# Side-chain swaps in a nanobody against a bacterial pathogenicity locus protein

The starting design is a 117-residue nanobody (VHH) with no reliably predicted position on its target, a bacterial protein annotated as "Pathogenicity locus".

Target sequence: MKNKKNQIKSDLLNIPGVGKSISRDLREVGIKKISDLKEKNPDELYRKLCSIRNAKIDRCVLYVFRCAVYFASNQQHQPELLRWWNWKDDR

Starting nanobody: QLQLVESGGGLVQAGGSLRLSCTASGSTRYWGWFRQGPGKEREFVAYIIIGGGITYYADSVKGRFTISRDNAKNTLYLQMNSLKSEDTAVYYCAAVSDDSEYGEEVWGKGTRVTVSS

Folding the sequences together gives this model.
Amino acid sequence: MKNKKNQIKSDLLNIPGVGKSISRDLREVGIKKISDLKEKNPDELYRKLCSIRNAKIDRCVLYVFRCAVYFASNQQHQPELLRWWNWKDDR
Amino acid sequence: QLQLVESGGGLVQAGGSLRLSCTASGSTRYWGWFRQGPGKEREFVAYIIIGGGITYYADSVKGRFTISRDNAKNTLYLQMNSLKSEDTAVYYCAAVSDDSEYGEEVWGKGTRVTVSS
């Protein structure tokens, strides 16, 4: 049986800002690995989660989803864009 | 509860080198160094994402500083070469625990680096 060393690279917990709570949220909306986020619309993922839960969810979850999509969609990253609070709505 | 302990700070002449260490009490998913110079805001220095082995550096330290880790000792290093007076700061280690619920960062108390001319 083969060792799953590369599972770490696909693990949602490796995404900045994604702890166990957000990892469960992402799985609930059909995201099981990092590559599933590539080119997804984070606002649609957030709205889907709210619909599934039949509740308004803290907008920080949306900001983390935006950061997660950016992380998954790019091979190179600006360090400041890996901090989820930089994805909050503009003023 | 994750705890981080920095060491290796001190006084060094410009052009010199210093290596900082940060030992963690538990598993981390991402781990990095920040610094706060006199009268300045805390700024990012270097970062490593453990699961991918991907490293990031602030532009001001690229080519001079190298972040690395030793998994066996659960220790993060910052090798600082070609030091400048502008590098004078308190250096902080920060990490996110592998079992963190919300992705929250934990911070060390800092280690002071002074670069003299």
């Amino acid at each position: 049986m083969k060792n799953k060393k590369n599972q770490i690279k696909s693990d949602l917990l490796n995404i900045p800002g994604v702890g166990k709570s957000i990892s469960r949220d992402l799985r609930e909306v059909g995201i099981k690995k990092i590559s599933d986020l590539k080119e997804k619309n984070p606002d649609e993922l957030y709205r889907k989660l709210c619909s599934i839960r039949n509740a308004k969810i803290d907008r920080c979850v949306l900001y983390v989803f935006r950061c997660a999509v950016y992380f998954a969609s790019n091979q190179q990253h600006q360090p400041e864009l890996l901090r989820w609070w930089n994805w909050k709505d503009d003023r | 509860q994750l705890q981080l302990v920095e060491s290796g700070g001190g006084l060094v002449q410009a052009g010199g080198s210093l290596r900082l260490s940060c030992t963690a009490s538990g598993s981390t998913r991402y781990w990095g160094w920040f610094r706060q110079g006199p009268g300045k805001e805390r700024e990012f220095v270097a970062y490593i994402i453990i699961g991918g082995g991907i490293t990031y550096y602030a532009d001001s330290v690229k080519g001079r500083f190298t972040i690395s880790r030793d998994n066996a000792k659960n220790t993060l290093y910052l090798q600082m070469n070609s030091l400048k007076s502008e590098d004078t700061a308190v250096y902080y280690c920060a990490a996110v625990s592998d079992d963190s619920e919300y992705g929250e960062e934990v911070w060390g108390k800092g280690t002071r680096v002074t670069v003299s001319s």

All structures and binding changes described here are computed predictions, not experimental observations. Residues are numbered sequentially along each chain rather than by an antibody scheme, and every swap is made on the binder.

## Round 1: Y30H and W31M

Following Y30H and W31M, predicted affinity increases greatly over the starting design. The nanobody now takes a defined position, with its His30 lying against target Asn14 and hydrogen bonding to that residue's backbone. Binder Met31 makes no lasting contact.

Histidine's compact, polar ring may suit this spot better than tyrosine, although removing the bulky tryptophan could also matter. Both swaps are carried forward.

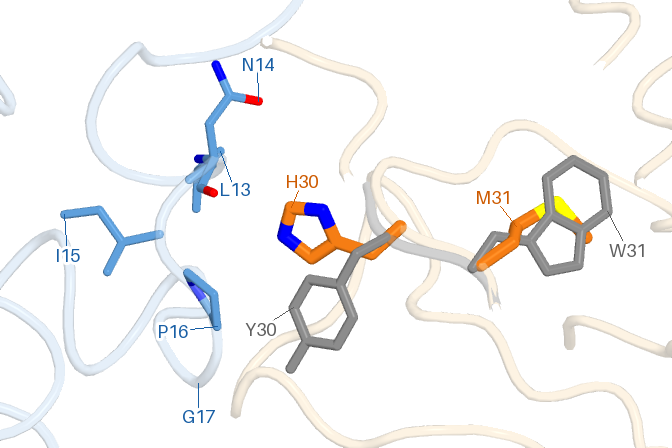
Y30H and W31M beside target Leu13 to Gly17, with old side chains in gray, new ones in orange and target residues in blue. Throughout, dashed lines are the polar contacts of just the one model drawn; the description keeps to bonds found in a majority of the models.

## Round 2: R29I and D98W

The R29I and D98W variant's predicted affinity sinks far below that of the best design so far. Beforehand, binder Arg29 rests against target Leu13, while binder Asp98 has no stable partner. Afterward, the model cannot place the nanobody reliably. Both swaps replace a charge with a hydrophobic group, and their effects cannot be separated.

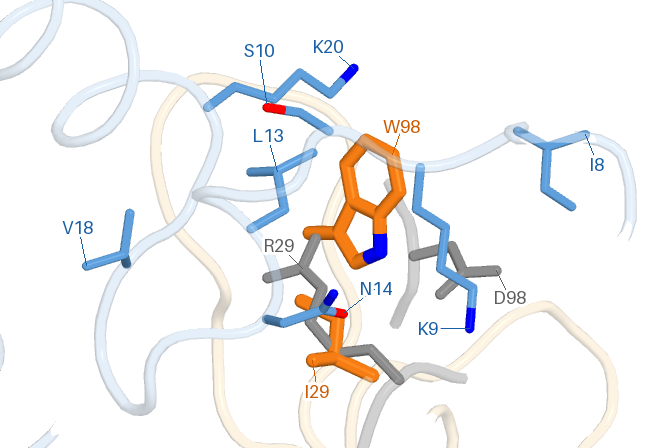
R29I and D98W overlaid on the earlier pose, near target Leu13, Asn14, Val18 and Lys20.

## Round 3: Y56R and Y102E

With Y56R and Y102E on the binder, computed affinity is much decreased, and no dependable pose remains. Binder Tyr56 ordinarily hydrogen bonds to target His77 and nestles against His77, Pro79 and Leu82, while binder Tyr102 leans on target Ser21. Flexible, charged side chains probably substitute poorly for one or both of these broad rings.

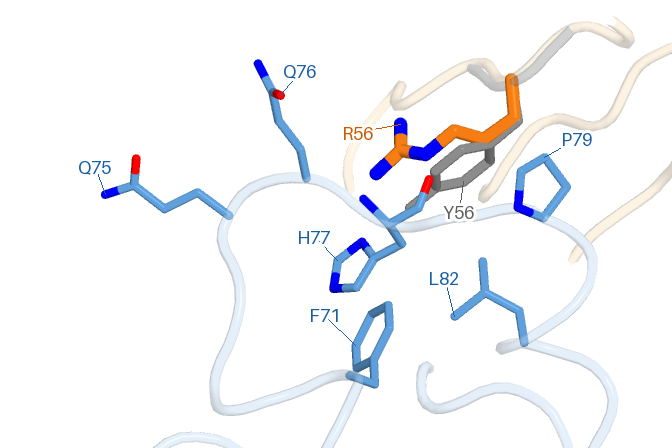
Y56R overlaid on the earlier pose, near target His77, Pro79 and Leu82.

## Round 4: H30Y and D98E

On the model's reading, H30Y with D98E is a large loss for binding. The pose becomes uncertain, and with it goes the hydrogen bond from binder His30 to the backbone of target Asn14. Since D98E only lengthens an acid with no steady partner, the return to tyrosine is the likelier cause, though it is not tested alone.

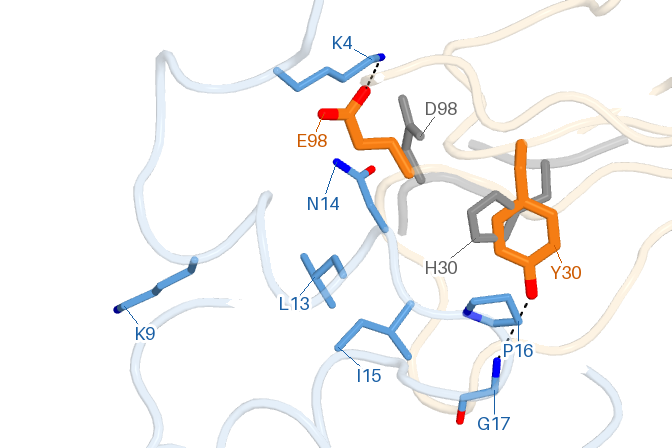
H30Y and D98E, with target Lys9 and Leu13 to Gly17.

## Round 5: E101F and G103D

After E101F and G103D, predicted affinity decreases sharply, and the nanobody has no settled placement. In the best design so far, binder Glu101 makes backbone-to-backbone hydrogen bonds with target Lys20 and Ser21, and a salt bridge with target Arg24. Binder Gly103 grazes the target loop from Gly17 to Gly19.

Phenylalanine cannot form the salt bridge, and aspartate adds bulk and charge beside the loop. Either could account for the loss.

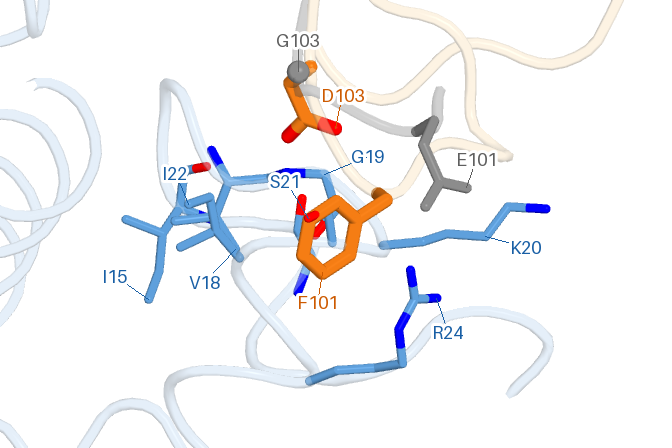
E101F and G103D overlaid on the earlier pose, near target Gly19, Lys20, Ser21 and Arg24.

## Round 6: G103I

The G103I variant's modelled affinity falls far below that of the best design so far. This swap alone leaves the pose unresolved. Glycine has no side chain, so a branched isoleucine may crowd target Gly17, Val18 and Gly19, or disfavor a backbone shape that the binder loop needs.

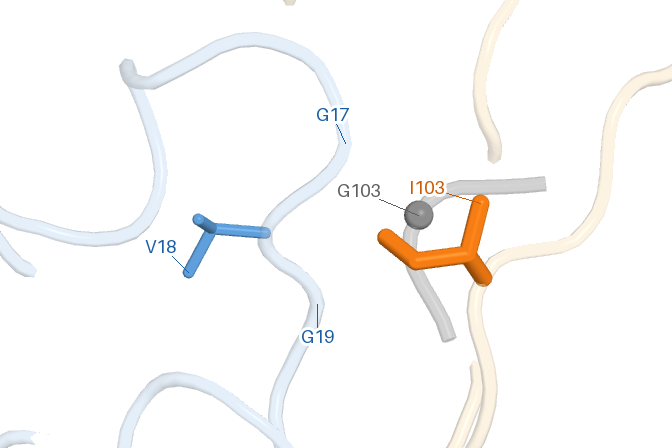
G103I overlaid on the earlier pose, beside target Gly17, Val18 and Gly19.

## Round 7: R29N

With R29N, predicted affinity is greatly reduced, and the model finds no convincing arrangement of the two proteins. Binder Arg29 has a long hydrocarbon stem suited to lying against target Leu13. The short, polar asparagine probably cannot reproduce that contact, and it also lacks the positive charge.

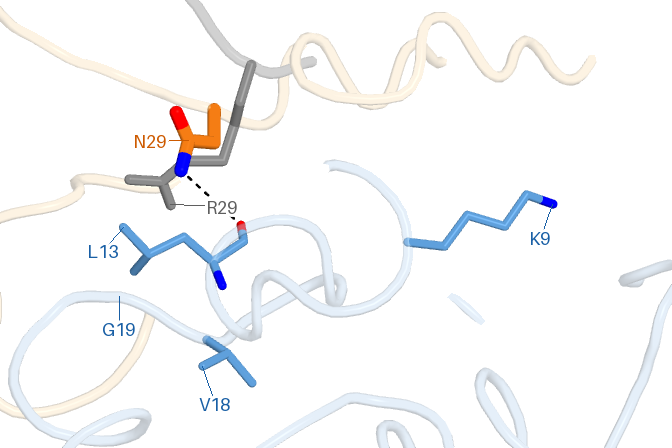
R29N, with target Lys9, Leu13, Val18 and Gly19.

## Round 8: G51N and S97A

As modelled, G51N with S97A is a gain for binding. Binder Gly51 only brushes target Asn14, whereas Asn51 sits against it. Binder position 97 has no persistent contact as either serine or alanine. Elsewhere, binder Phe34 now meets target Arg83, and binder Glu101 adds packing and a salt bridge with target Lys20.

The new amide may fill a small gap, but either swap could be behind the wider adjustment. Both are kept in the best design so far.

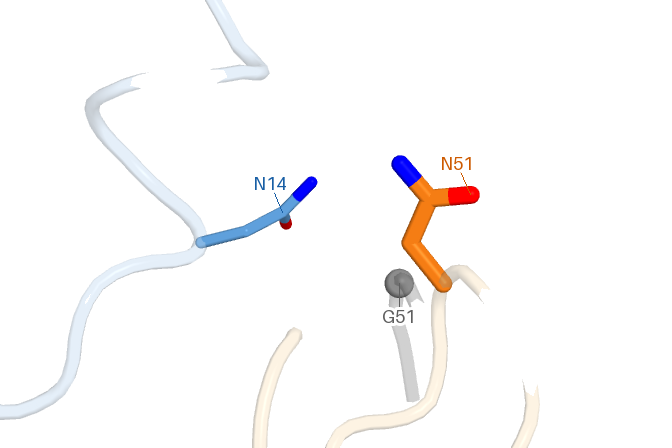
G51N beside target Asn14.

## Round 9: R29K and G103L

Following R29K and G103L, computed affinity drops steeply, and the binding position becomes indeterminate. Before the swaps, binder Arg29 lies on target Leu13 and hydrogen bonds to both its backbone and target Asn14. Lysine keeps the charge but lacks arginine's forked hydrogen-bonding tip. Leucine adds bulk at binder position 103, which may be enough by itself, given round 6.

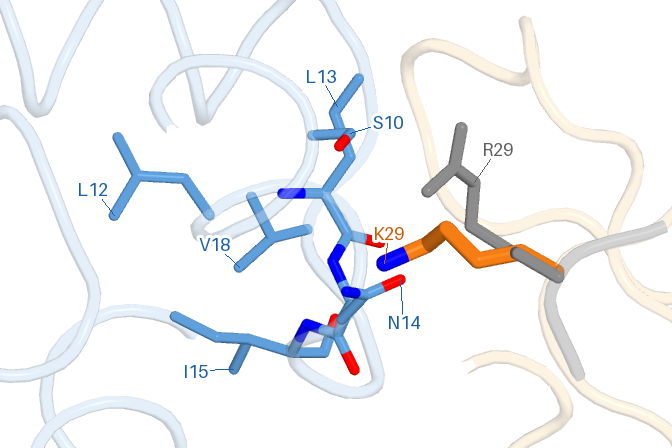
R29K overlaid on the earlier pose, near target Leu13, Asn14 and Val18.

## Round 10: G103Q

The G103Q variant's expected affinity lies far below that of the best design so far. The light touch of binder Gly103 on target Gly17 to Gly19 gives way to an undefined pose. Polar glutamine fares like hydrophobic isoleucine, suggesting a constraint of space or backbone shape rather than polarity.

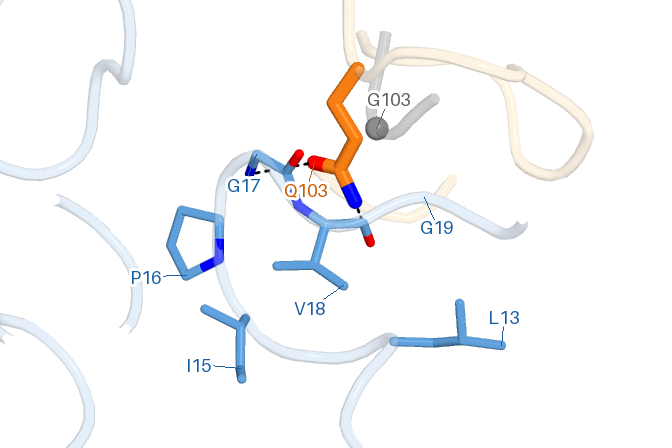
G103Q, with target Leu13 and Ile15 to Gly19.

## Round 11: T55I and E105D

With T55I and E105D, predicted affinity is decreased. Binder position 55 has no consistent partner before or after, and binder Asp105 keeps the salt bridge that glutamate makes with target Arg83. Binder Arg29 even gains a salt bridge with target Asp11. The contacts do not explain the decline.

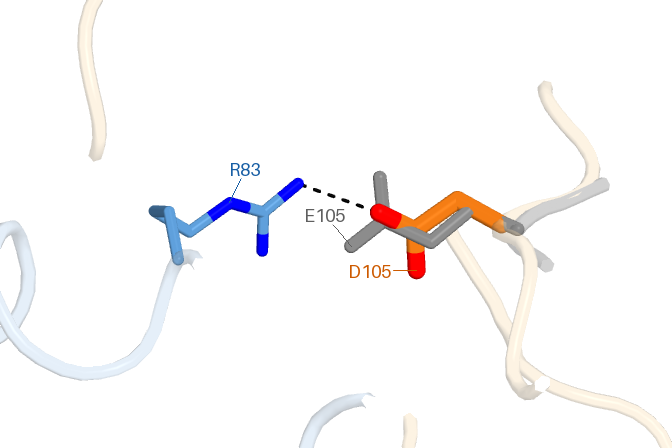
E105D beside target Arg83.

## Round 12: G52L

By the model's account, G52L is a large gain for binding. Binder Gly52 has no stable contact, but Leu52 reaches target Lys9, Asn14 and Phe71. Binder Ile49 also begins packing against target Asn14, while binder Asn51 stops doing so.

Leucine probably fills unused space, burying nonpolar surface against the phenylalanine ring and the lysine's stem. The swap joins the best design so far.

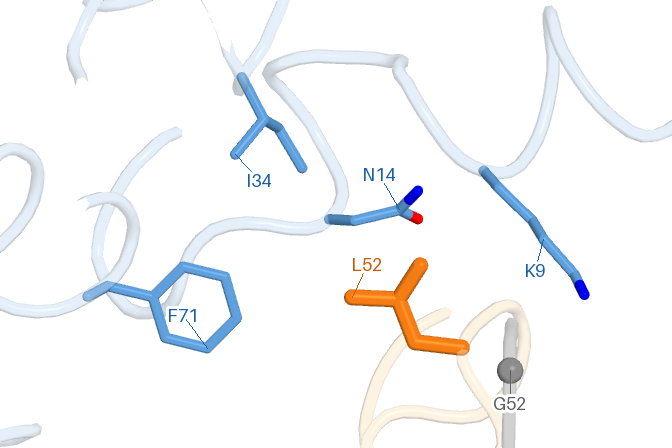
G52L, with target Lys9, Asn14, Ile34 and Phe71.

## Round 13: R29V and S100D

After R29V and S100D, predicted affinity decreases. Binder Val29 only skims target Leu13 and loses arginine's hydrogen bond to its backbone. Binder Asp100 retains serine's main-chain hydrogen bond with target Lys20. Binder Asn51, Leu52 and Glu101 lose their packing against target Ile8, Lys9 and Lys20, respectively. The shortened residue 29 is a plausible cause, although S100D may contribute.

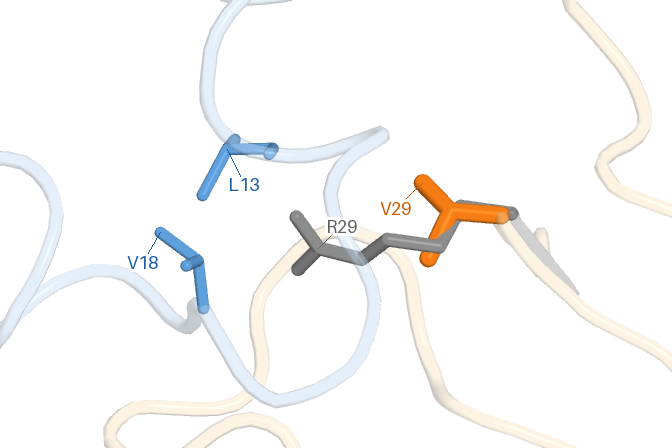
R29V beside target Leu13 and Val18.

## Round 14: R29D

The R29D variant's computed affinity sinks far below that of the best design so far. Binder Asp29 gives up both the packing and the hydrogen bond at target Leu13, and merely grazes target Asn14. Binder Ile49, Asn51 and Leu52 also lose packing against target Asn14, Ile8 and Lys9, respectively. A short carboxylate cannot donate arginine's hydrogen bond, and losing this anchor seems to loosen the neighboring contacts.

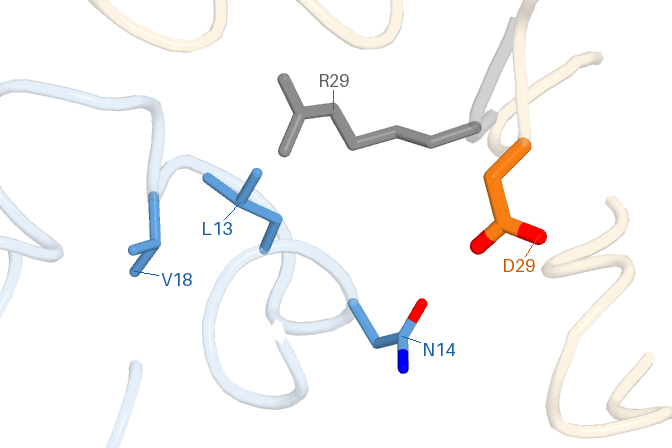
R29D, with target Leu13, Asn14 and Val18.

## Round 15: L52R and Y56R

With L52R and Y56R, modelled affinity is much lower, and no trustworthy pose emerges. The swaps remove binder Leu52 from target Lys9, Asn14 and Phe71, and binder Tyr56 from target His77 and Leu82. Arginine may suit neither partly nonpolar patch, and could be repelled by target Lys9. As in round 3, the share due to Y56R is unknown.

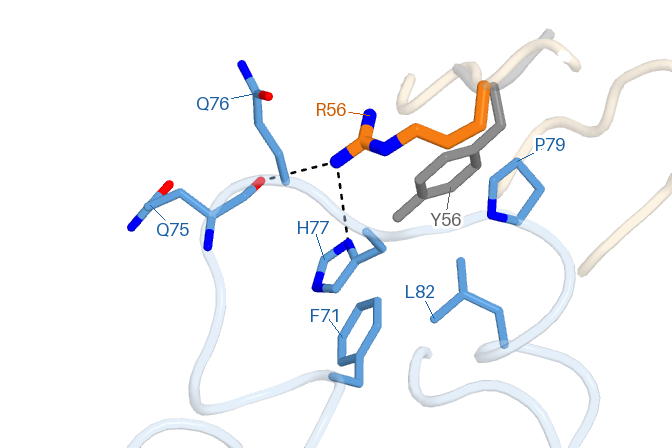
Y56R, with target Phe71, His77, Pro79 and Leu82.

## Round 16: R29K and G103L

R29K with G103L, now on the binder carrying Leu52, is again a large predicted loss for binding, though this time a pose survives. Binder Lys29 hydrogen bonds to the backbones of target Leu13 and Val18 but lacks arginine's packing on Leu13. Binder Leu103 presses against target Gly17.

Binder Asn51 and Leu52 lose their packing on target Ile8 and Lys9, and binder Glu101 loses its salt bridge with target Lys20. The new local contacts appear to come at the expense of the wider fit.

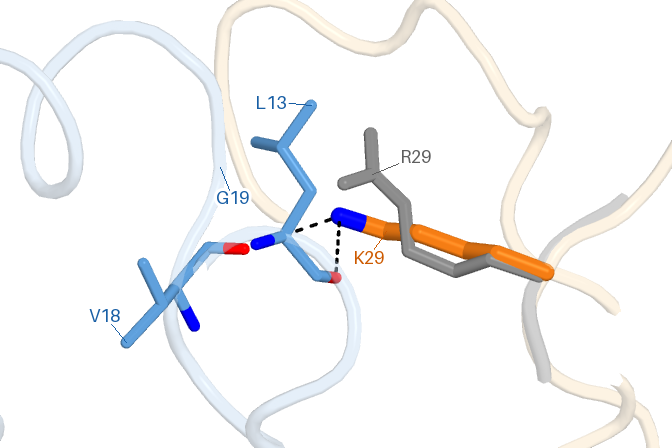
R29K, with target Leu13, Val18 and Gly19.

## Round 17: I54L and E105D

Following I54L and E105D, predicted affinity is roughly maintained. Binder Leu54 reaches target Phe71, where isoleucine has no steady contact, and binder Arg29 pairs with target Asp11. However, the shorter binder Asp105 loses the salt bridge to target Arg83. These changes may offset one another, and neither swap is kept.

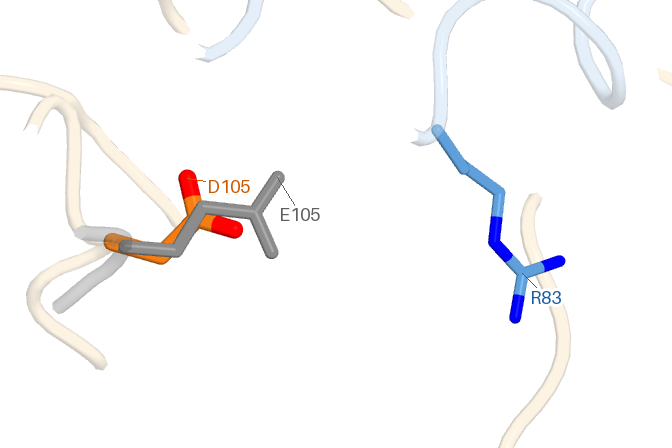
E105D, with target Arg83.

## Round 18: R29I and I49Y

The R29I and I49Y variant's predicted affinity falls below that of the best design so far. Binder Ile29 still rests on target Leu13, but without the backbone hydrogen bond. Binder Tyr49 keeps the contact with target Pro16 and trades target Asn14 and Phe71 for Leu82. Binder Tyr56 gains a hydrogen bond to the backbone of target His77 and contact with target Pro79, which apparently do not make up for the losses.

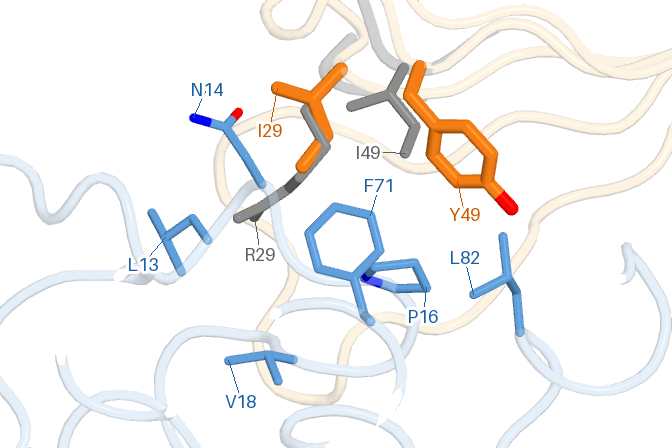
I49Y and R29I, with target Leu13, Asn14, Pro16, Phe71 and Leu82.

## The final design and what the target favors

The best design overall comes from round 12 and carries Y30H, W31M, G51N, G52L and S97A. It has a confidently modelled interface and is predicted to bind far better than the start.

Final nanobody: QLQLVESGGGLVQAGGSLRLSCTASGSTRHMGWFRQGPGKEREFVAYIIINLGITYYADSVKGRFTISRDNAKNTLYLQMNSLKSEDTAVYYCAAVADDSEYGEEVWGKGTRVTVSS

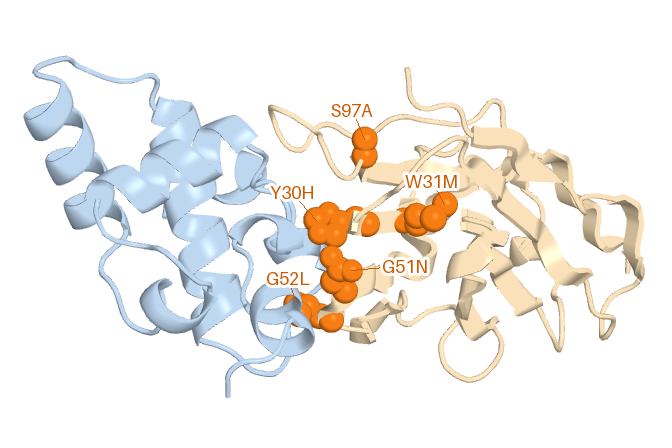
The whole final complex, with the target in pale blue, the binder in pale orange and side chains that differ from the start as orange spheres.

Around target Leu13 and Asn14, the predictions favor side chains that can hydrogen bond to the backbone. Binder Arg29 does so while also packing on Leu13, and every variant replacing it fares worse. Binder His30 bonds to the Asn14 backbone. Nearby, binder Ile49 and Leu52 supply aliphatic surface against target Asn14 and Phe71, with Leu52 the only gain traced to a single swap. Binder Asn51 contacts target Ile8 and hydrogen bonds to target Asn14.

Farther along, the main chain of binder Ser100 and Glu101 pairs with that of target Lys20 and Ser21. Acids meet the target's basic residues: binder Glu101 with Lys20 and Arg24, and binder Glu105 with Arg83. Aromatic rings complete the interface, with binder Tyr56 on target His77 and Leu82, and binder Phe34, Phe44 and Tyr102 on target Arg83, Pro79 and Ser21, respectively. None of these positions is tested alone.

The predictions argue against short polar or acidic residues at binder position 29 and, less directly, against charges at binder positions 52, 56 and 102. They also favor keeping glycine at binder position 103, where every side chain tried comes with a large predicted loss.